# Shaping a minibinder against an ArsR/SmtB transcription factor

A tyrosine stands out near the C-terminus of this target, its aromatic ring and hydroxyl group set in a helical stretch rich in leucine and alanine. The protein is an ArsR/SmtB family transcription factor from Alphaproteobacteria, possibly just one domain of it, and the binder has 68 residues.

Target sequence: MSIEDQYDALFKALGHRVRRRLLDLLRSGPQTTGHLCEAMHELDRCTVMQHLRVLERAGLVVVERRGRERWNHFDALPIHDLLYRAVAN

Starting design: QNRPPATAEEKDELKDLLLRLRDAREAGTEESRAEIRSLQRQIYEKVGRMNISDQAKAQIMALVRLLQ

Predicted structure:
């Protein structure tokens, strides 16, 4: 995936309010997919997982598996990379 | 004559603030929390004064807010 493809994916991932709220929930620490589904109670699990997959493809979420649980971690590195490139231009 | 674009000095200063913010976040110490708040304030002030589009300002500020 090219660097410009990565930036397009990052901006697309951040362009939806559900995904921004998921990231807000993850800023204070890792959360299981189950906990995120409970916090997003107006959405079904399948919809929440689709949003998490978009965030994962963008590099904003890293998944750690602990037994049956999926732990979602916020990774800020793509945001830092984007900010550095915006400043450079 | 139009307002000049952001200077190289302005861009270098913003880049330094962003690097310091990244380092402070990675350190994760009690001391770094106050530094993070100070750096974010400095970034917001510098971005607000730069001759860049309102959309770019809004995008940069939204991204910086995610780094709290």
């Amino acid at each position: 995936m090219s660097i410009e493809d990565q930036y397009d994916a990052l901006f697309k991932a951040l362009g939806h309010r559900v995904r921004r709220r998921l990231l807000d929930l993850l800023r204070s620490g890792p959360q299981t997919t189950g906990h995120l589904c409970e916090a997003m109670h107006e959405l079904d699990r399948c919809t929440v997982m689709q949003h998490l997959r978009v965030l994962e493809r963008a590099g904003l979420v890293v998944v750690e598996r602990r037994g049956r649980e999926r732990w979602n971690h916020f990774d800020a590195l793509p945001i830092h990379d984007l900010l550095y490139r915006a400043v450079a231009n | 004559q139009n307002r000049p674009p952001a200077t190289a000095e302005e861009k270098d200063e913003l880049k330094d603030l962003l690097l310091r913010l990244r380092d402070a976040r990675e350190a994760g110490t009690e001391e770094s929390r106050a530094e993070i708040r100070s750096l974010q304030r400095q970034i917001y002030e510098k971005v607000g004064r730069m001759n860049i589009s309102d959309q770019a300002k809004a995008q940069i500020m939204a991204l910086v807010r995610l780094l709290q």

All structures and outcomes here come from computation, and none from experiment. Each candidate is made by editing the best design so far and is compared with it. At the outset that is the starting design, which has no reliable modelled position on the target.

## Candidate 1

What happens with R22P in the binder's first helix and Q59S in its third? The candidate scores below the starting design and is dropped. Proline tends to disrupt helices, but neither design docks convincingly, so contacts cannot explain the result.

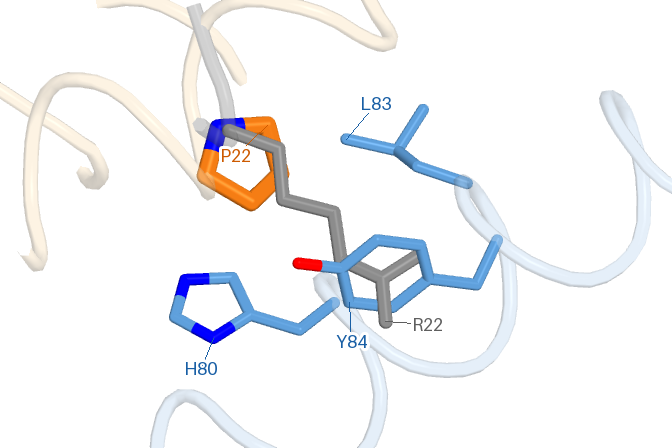
R22P near the target's His80, Leu83 and Tyr84, with the old binder laid onto the new pose, the old side chain gray, the new one orange and target residues blue. These views use one predicted model apiece and draw its polar contacts as dashes; the discussion ignores those that don't recur across predictions.

## Candidate 2

How do Q59I and L67R, both in the third helix, fare? They underperform in silico and are discarded. One adds a hydrophobic side chain and the other replaces one with a charge, but there is still no dependable interface to interpret.

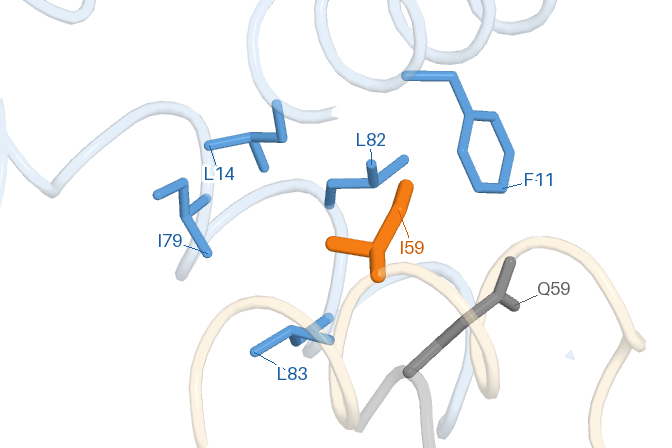
Q59I with the target's Phe11, Leu14, Ile79, Leu82 and Leu83.

## Candidate 3

Does L18I, in the first helix, make a difference? It scores about level with the starting design, which stays. The edit only moves a branch in the side chain, and the binder's placement remains uncertain.

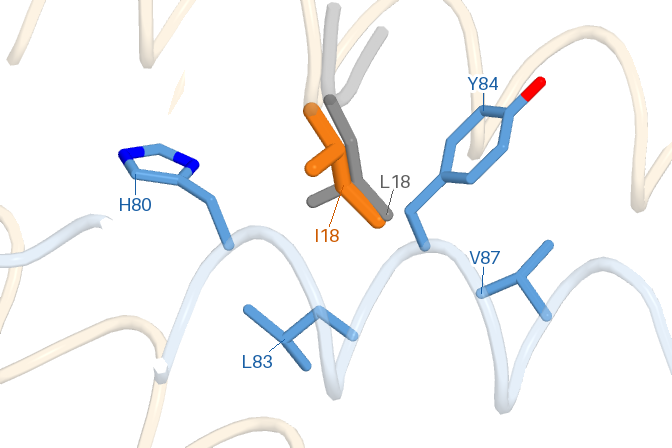
L18I with the target's His80, Leu83, Tyr84 and Val87.

## Candidate 4

What about K11F, earlier in the same helix? It is inferior by the score and is set aside. An aromatic ring replaces a flexible, charged chain, but without a credible pose the reason for the decline is unknown.

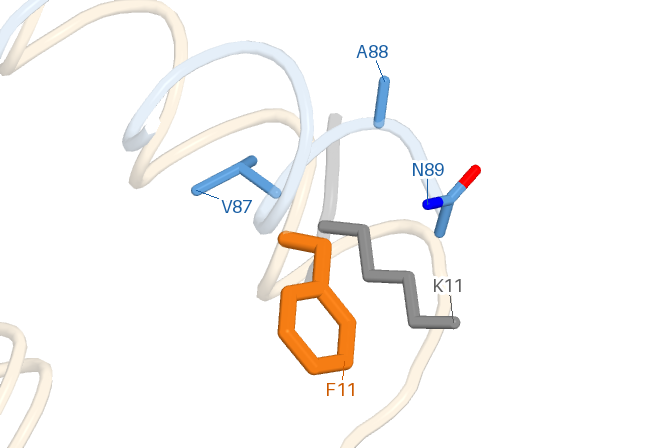
K11F with the target's Val87, Ala88 and Asn89.

## Candidate 5

What comes of L19R in the first helix with I52W in a loop? The pair scores far above the starting design and becomes the best design so far.

A defined interface now appears. The binder's Arg19 hydrogen-bonds through its main chain to the target's Tyr84, while its Trp52 rests against the target's Val87. A broad indole ring suits an exposed valine, though the gain cannot be assigned to either edit alone.

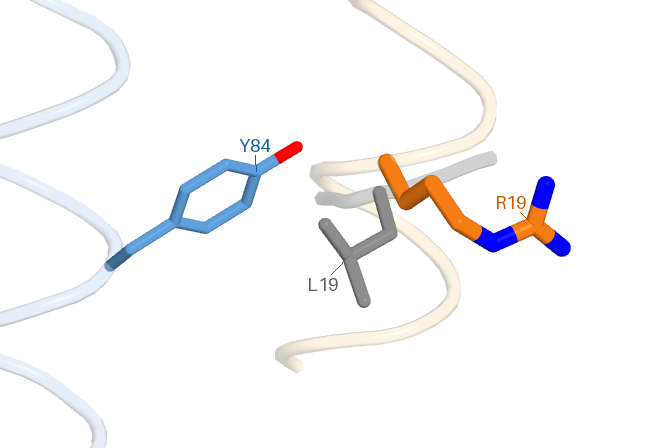
L19R with the target's Tyr84.

## Candidate 6

How does the first helix respond to L21K and R22I? The candidate is far inferior by the score, and both edits are dropped.

The binder's Leu21 and Arg22 both lie against the target's His80 beforehand; afterward the model cannot place the binder reliably. A charge in place of leucine, or a β-branched residue in place of a long arginine, may upset that fit.

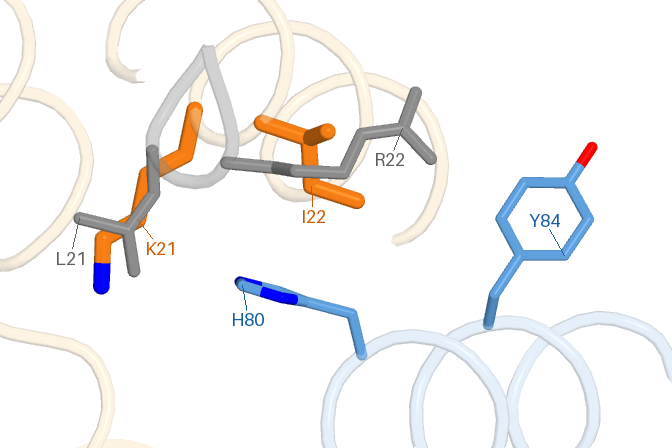
R22I and L21K with the target's His80 and Tyr84.

## Candidate 7

What do R22H and Q68E, at the binder's last residue, do together? They are expected to reduce affinity and are not kept.

The binder's His22 still meets the target's His80, but Glu68 only grazes the target's Arg27, where glutamine sat snugly. Opposite charges might seem a natural match, yet no salt bridge forms.

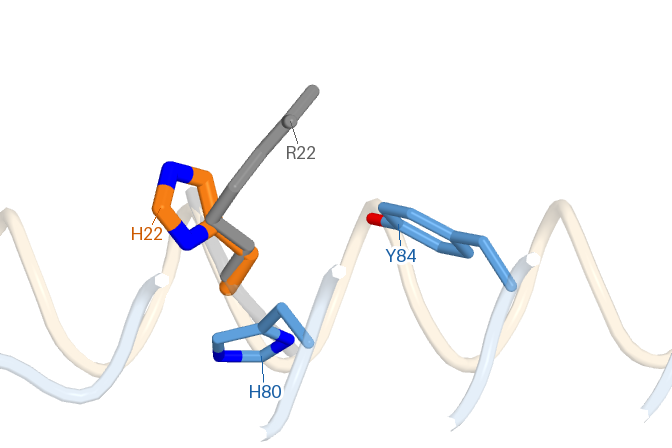
R22H with the target's His80 and Tyr84.

## Candidate 8

What is the effect of A62M in the third helix? It is predicted to stabilize the complex and is carried forward.

The binder's alanine makes no lasting contact, whereas methionine reaches the target's Phe11 and Arg20. Its flexible, nonpolar chain can settle against both an aromatic ring and the hydrocarbon stem of an arginine. The binder's Arg65 also gains a salt bridge to the target's Asp24. This edit stands alone, so the gain is its own, probably from filling unused space.

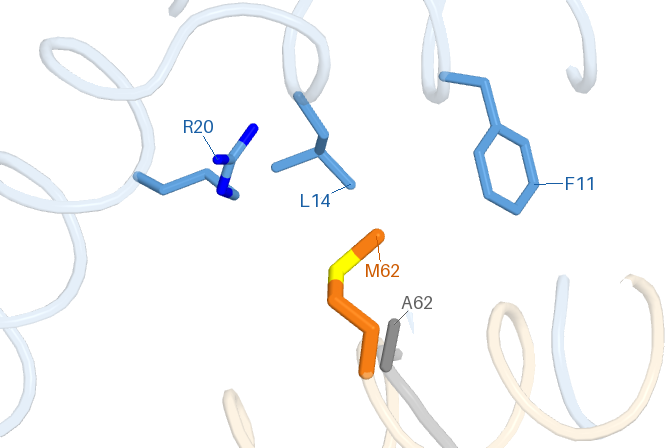
A62M with the target's Phe11, Leu14 and Arg20.

## Candidate 9

Where do two glutamates, L14E and R65E, lead? The candidate underperforms badly in silico and is discarded.

Before the edits, the binder's Leu14 touches the target's Val87, and its Arg65 pairs with the target's Asp24. Afterward no trustworthy pose remains. Putting negative charges beside a valine and an aspartate plausibly spoils both contacts.

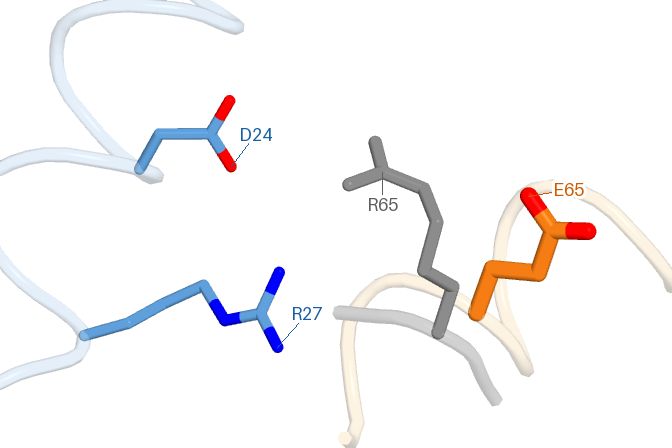
R65E with the target's Asp24 and Arg27.

## Candidate 10

How do K15Q in the first helix and A56K in the third compare? They outperform the best design so far in silico, and both are kept.

The binder's Gln15 retains lysine's contact with the target's Val87 and adds a hydrogen bond to the backbone of Tyr84. The binder's Lys56 reaches the target's backbone at Ala86 and Asn89, where alanine had no steady partner. The binder's Lys11 also gains packing and a hydrogen bond at the target's Ala88. Carbonyls at a helix end often lack partners, which may explain why these donors suit the region.

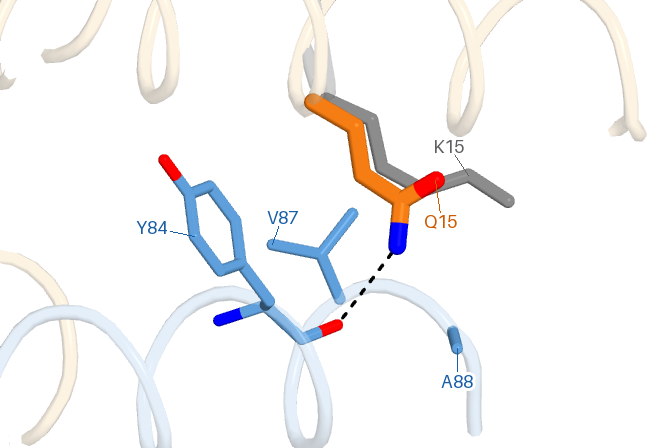
K15Q with the target's Tyr84, Val87 and Ala88.

## Candidate 11

What follows from W52F in the loop and Q59D in the third helix? The score is essentially unchanged, so neither is adopted.

The binder's smaller Phe52 only brushes the target's Val87. Its Asp59 lies against the target's Phe11, as glutamine does, and its Lys56 gains packing with the target's Ala86. Either these shifts offset one another or they matter little.

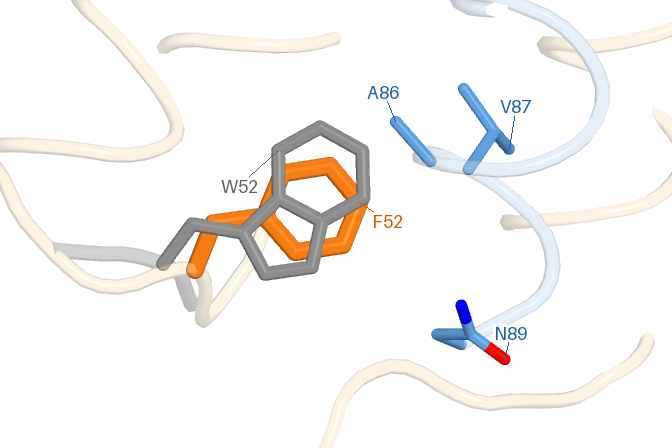
W52F with the target's Ala86, Val87 and Asn89.

## Candidate 12

How do R22Y and R25L fare in the first helix? They score below the best design so far and are left behind.

The binder's Tyr22 extends the contact from the target's His80 to Ala76 and Leu77, while Leu25 loses arginine's faint touch on the target's Phe74, Ala76 and His80. Elsewhere some contacts form, but the binder's Lys11, Met62 and Leu67 lose theirs with the target's Asn89, Leu14 and His80, respectively. Wider local packing may come at a cost across the interface.

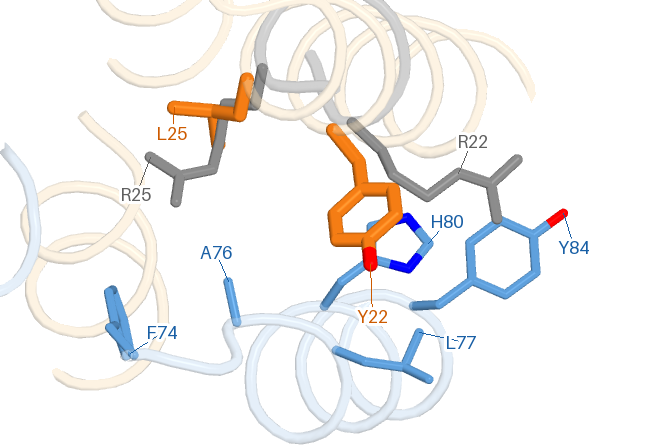
R22Y and R25L with the target's Phe74, Ala76, Leu77, His80 and Tyr84.

## Candidate 13

What about methionine at two positions, W52M and L63M? The candidate ties in silico, more or less, and the best design so far stays.

The binder's Met52 has no steady hold on the target's Val87, suggesting that tryptophan is not essential at this stage. In the third helix, Met63 keeps leucine's contacts with the target's Ile79, Leu82 and Leu83 and trades Phe11 for Leu14. This hydrophobic patch appears to accept either side chain.

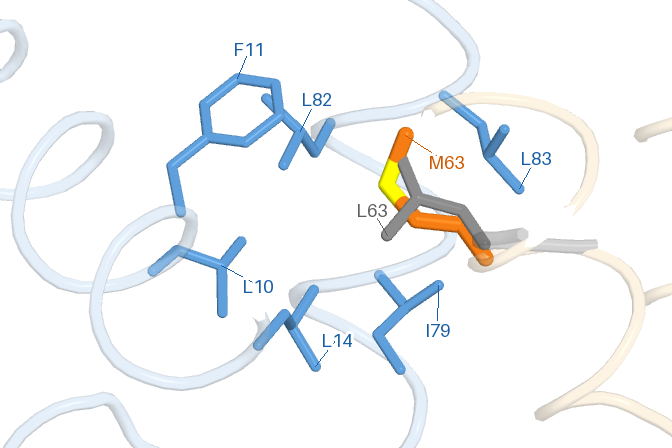
L63M with the target's Phe11, Leu14, Ile79, Leu82 and Leu83.

## Candidate 14

What do two glutamines, L63Q and R65Q, bring to the third helix? They are predicted to destabilize the complex and are dropped.

The binder's Gln63 stays against the target's Leu82 and Leu83 but loses Phe11 and Ile79. Its Gln65 avoids the like-charge encounter with the target's Arg27, yet gives up the salt bridge to Asp24. A polar amide in a greasy patch and a lost ion pair could each contribute.

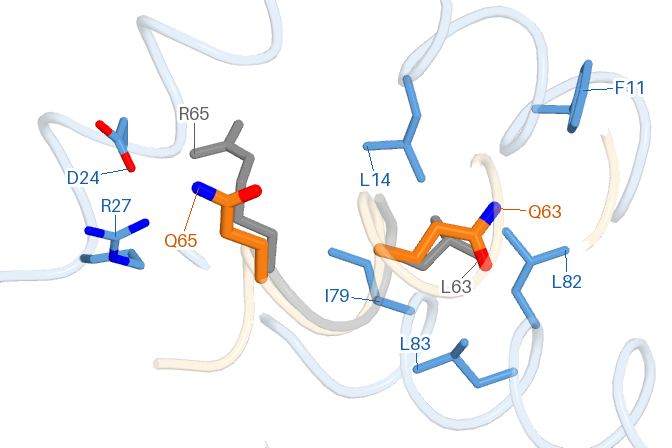
L63Q and R65Q with the target's Phe11, Asp24, Arg27, Ile79, Leu82 and Leu83.

## Candidate 15

How does the first helix take L18A and R22K? The pair is expected to enhance affinity and becomes the best design so far.

The binder's Ala18 still meets the target's Leu83 and Tyr84, and its Lys22 still meets His80. The changes lie elsewhere: the binder's Ile60 shifts from the target's Leu83 toward Val87, and its Lys11 loses a hydrogen bond to the target's Ala88. Smaller side chains may let the helices seat more comfortably, though the contacts do not clearly explain the gain.

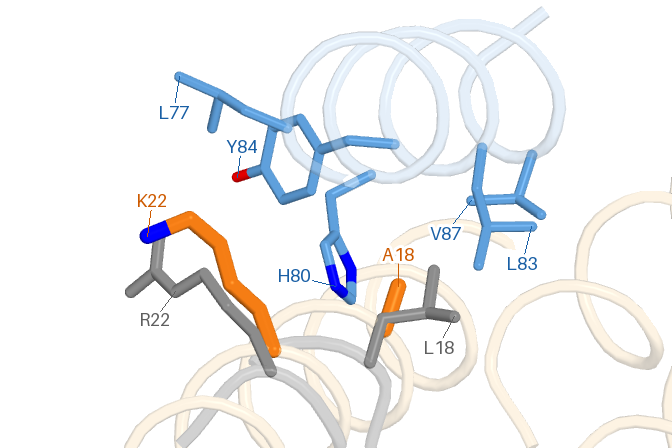
L18A and R22K with the target's Leu77, His80, Leu83, Tyr84 and Val87.

## Candidate 16

What happens with Q15M and A18M in that same helix? The candidate is inferior by the score and is not kept.

The binder's Met15 touches the target's Tyr84 and Val87 but cannot make glutamine's hydrogen bond. Met18 adds contact with the target's Val87, while the binder's Ile60 loses it and its Lys11 lets go of the target's Ala88 and Asn89. Lost hydrogen bonds, crowding or both may be responsible.

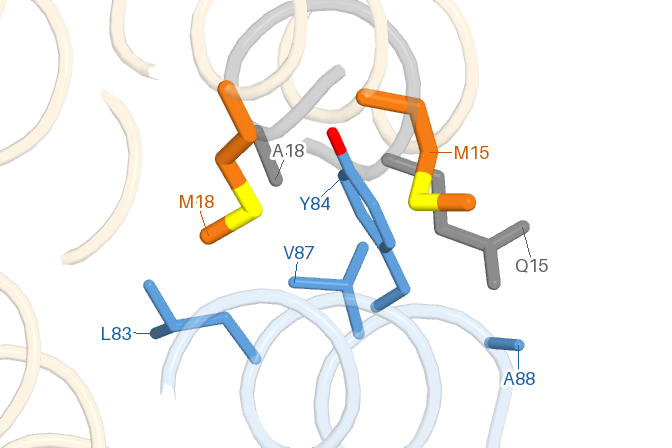
A18M and Q15M with the target's Leu83, Tyr84, Val87 and Ala88.

## Candidate 17

How do L63R and L66V fare in the third helix? They score far below the best design so far and are discarded.

Beforehand, the binder's Leu63 nestles among the target's Phe11, Ile79, Leu82 and Leu83, and its Leu66 among the target's Leu14, Arg20 and Ile79. With the edits, the binder no longer docks convincingly. Arginine would bury a charge, and valine is shorter than leucine and less suited to a helix.

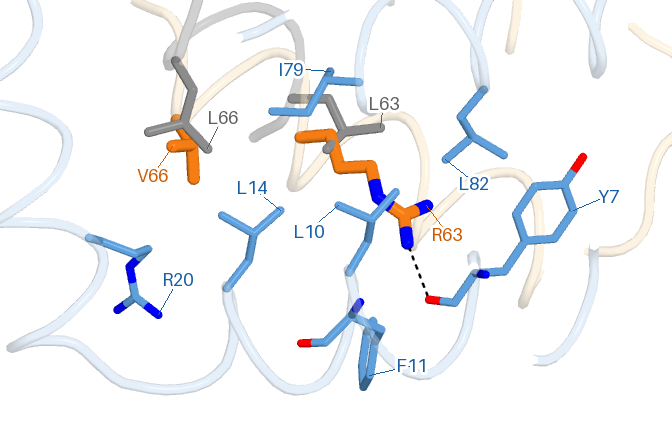
L63R and L66V with the target's Phe11, Leu14, Arg20, Ile79 and Leu82.

## The resulting design

Candidate 15 is the best overall, scoring far above the start with a confidently predicted interface. It carries K15Q, L18A, L19R, R22K, I52W, A56K and A62M.

Final design: QNRPPATAEEKDELQDLARRLKDAREAGTEESRAEIRSLQRQIYEKVGRMNWSDQKKAQIMMLVRLLQ

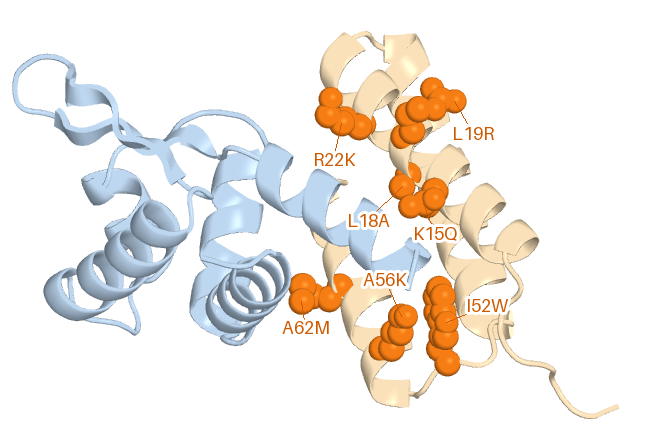
The whole final complex, with the target pale blue, the binder pale orange and side chains that differ from the start as orange spheres.

## What this target wants from a binder

The predictions favor nonpolar side chains on the binder's third helix, covering the target's Phe11, Leu14, Ile79, Leu82 and Leu83. That means methionine at binder position 62, leucine or methionine at 63, and leucines at 66 and 67. Beside them, the binder's Arg65 pairs with the target's Asp24, despite the target's nearby arginines.

Around the end of the target's last helix, they favor hydrogen-bond donors: the binder's Lys11, Gln15 and Lys56 all reach the target's backbone. The binder's Leu14, Ile60 and Trp52 surround the target's Val87, although position 52 seems tolerant. Facing the target's Leu83, Tyr84 and His80, the preferred combination is a small Ala18 with a flexible Lys22.

The predictions argue against charges at binder positions 14, 21 and 63, against a polar amide at 63, and against giving up the salt bridge at 65 or the hydrogen bond at 15. Extra bulk at 18 or a ring at 22 also accompanies lower scores. Most of these lessons come from paired edits, so they are firmer for the combinations than for any single residue.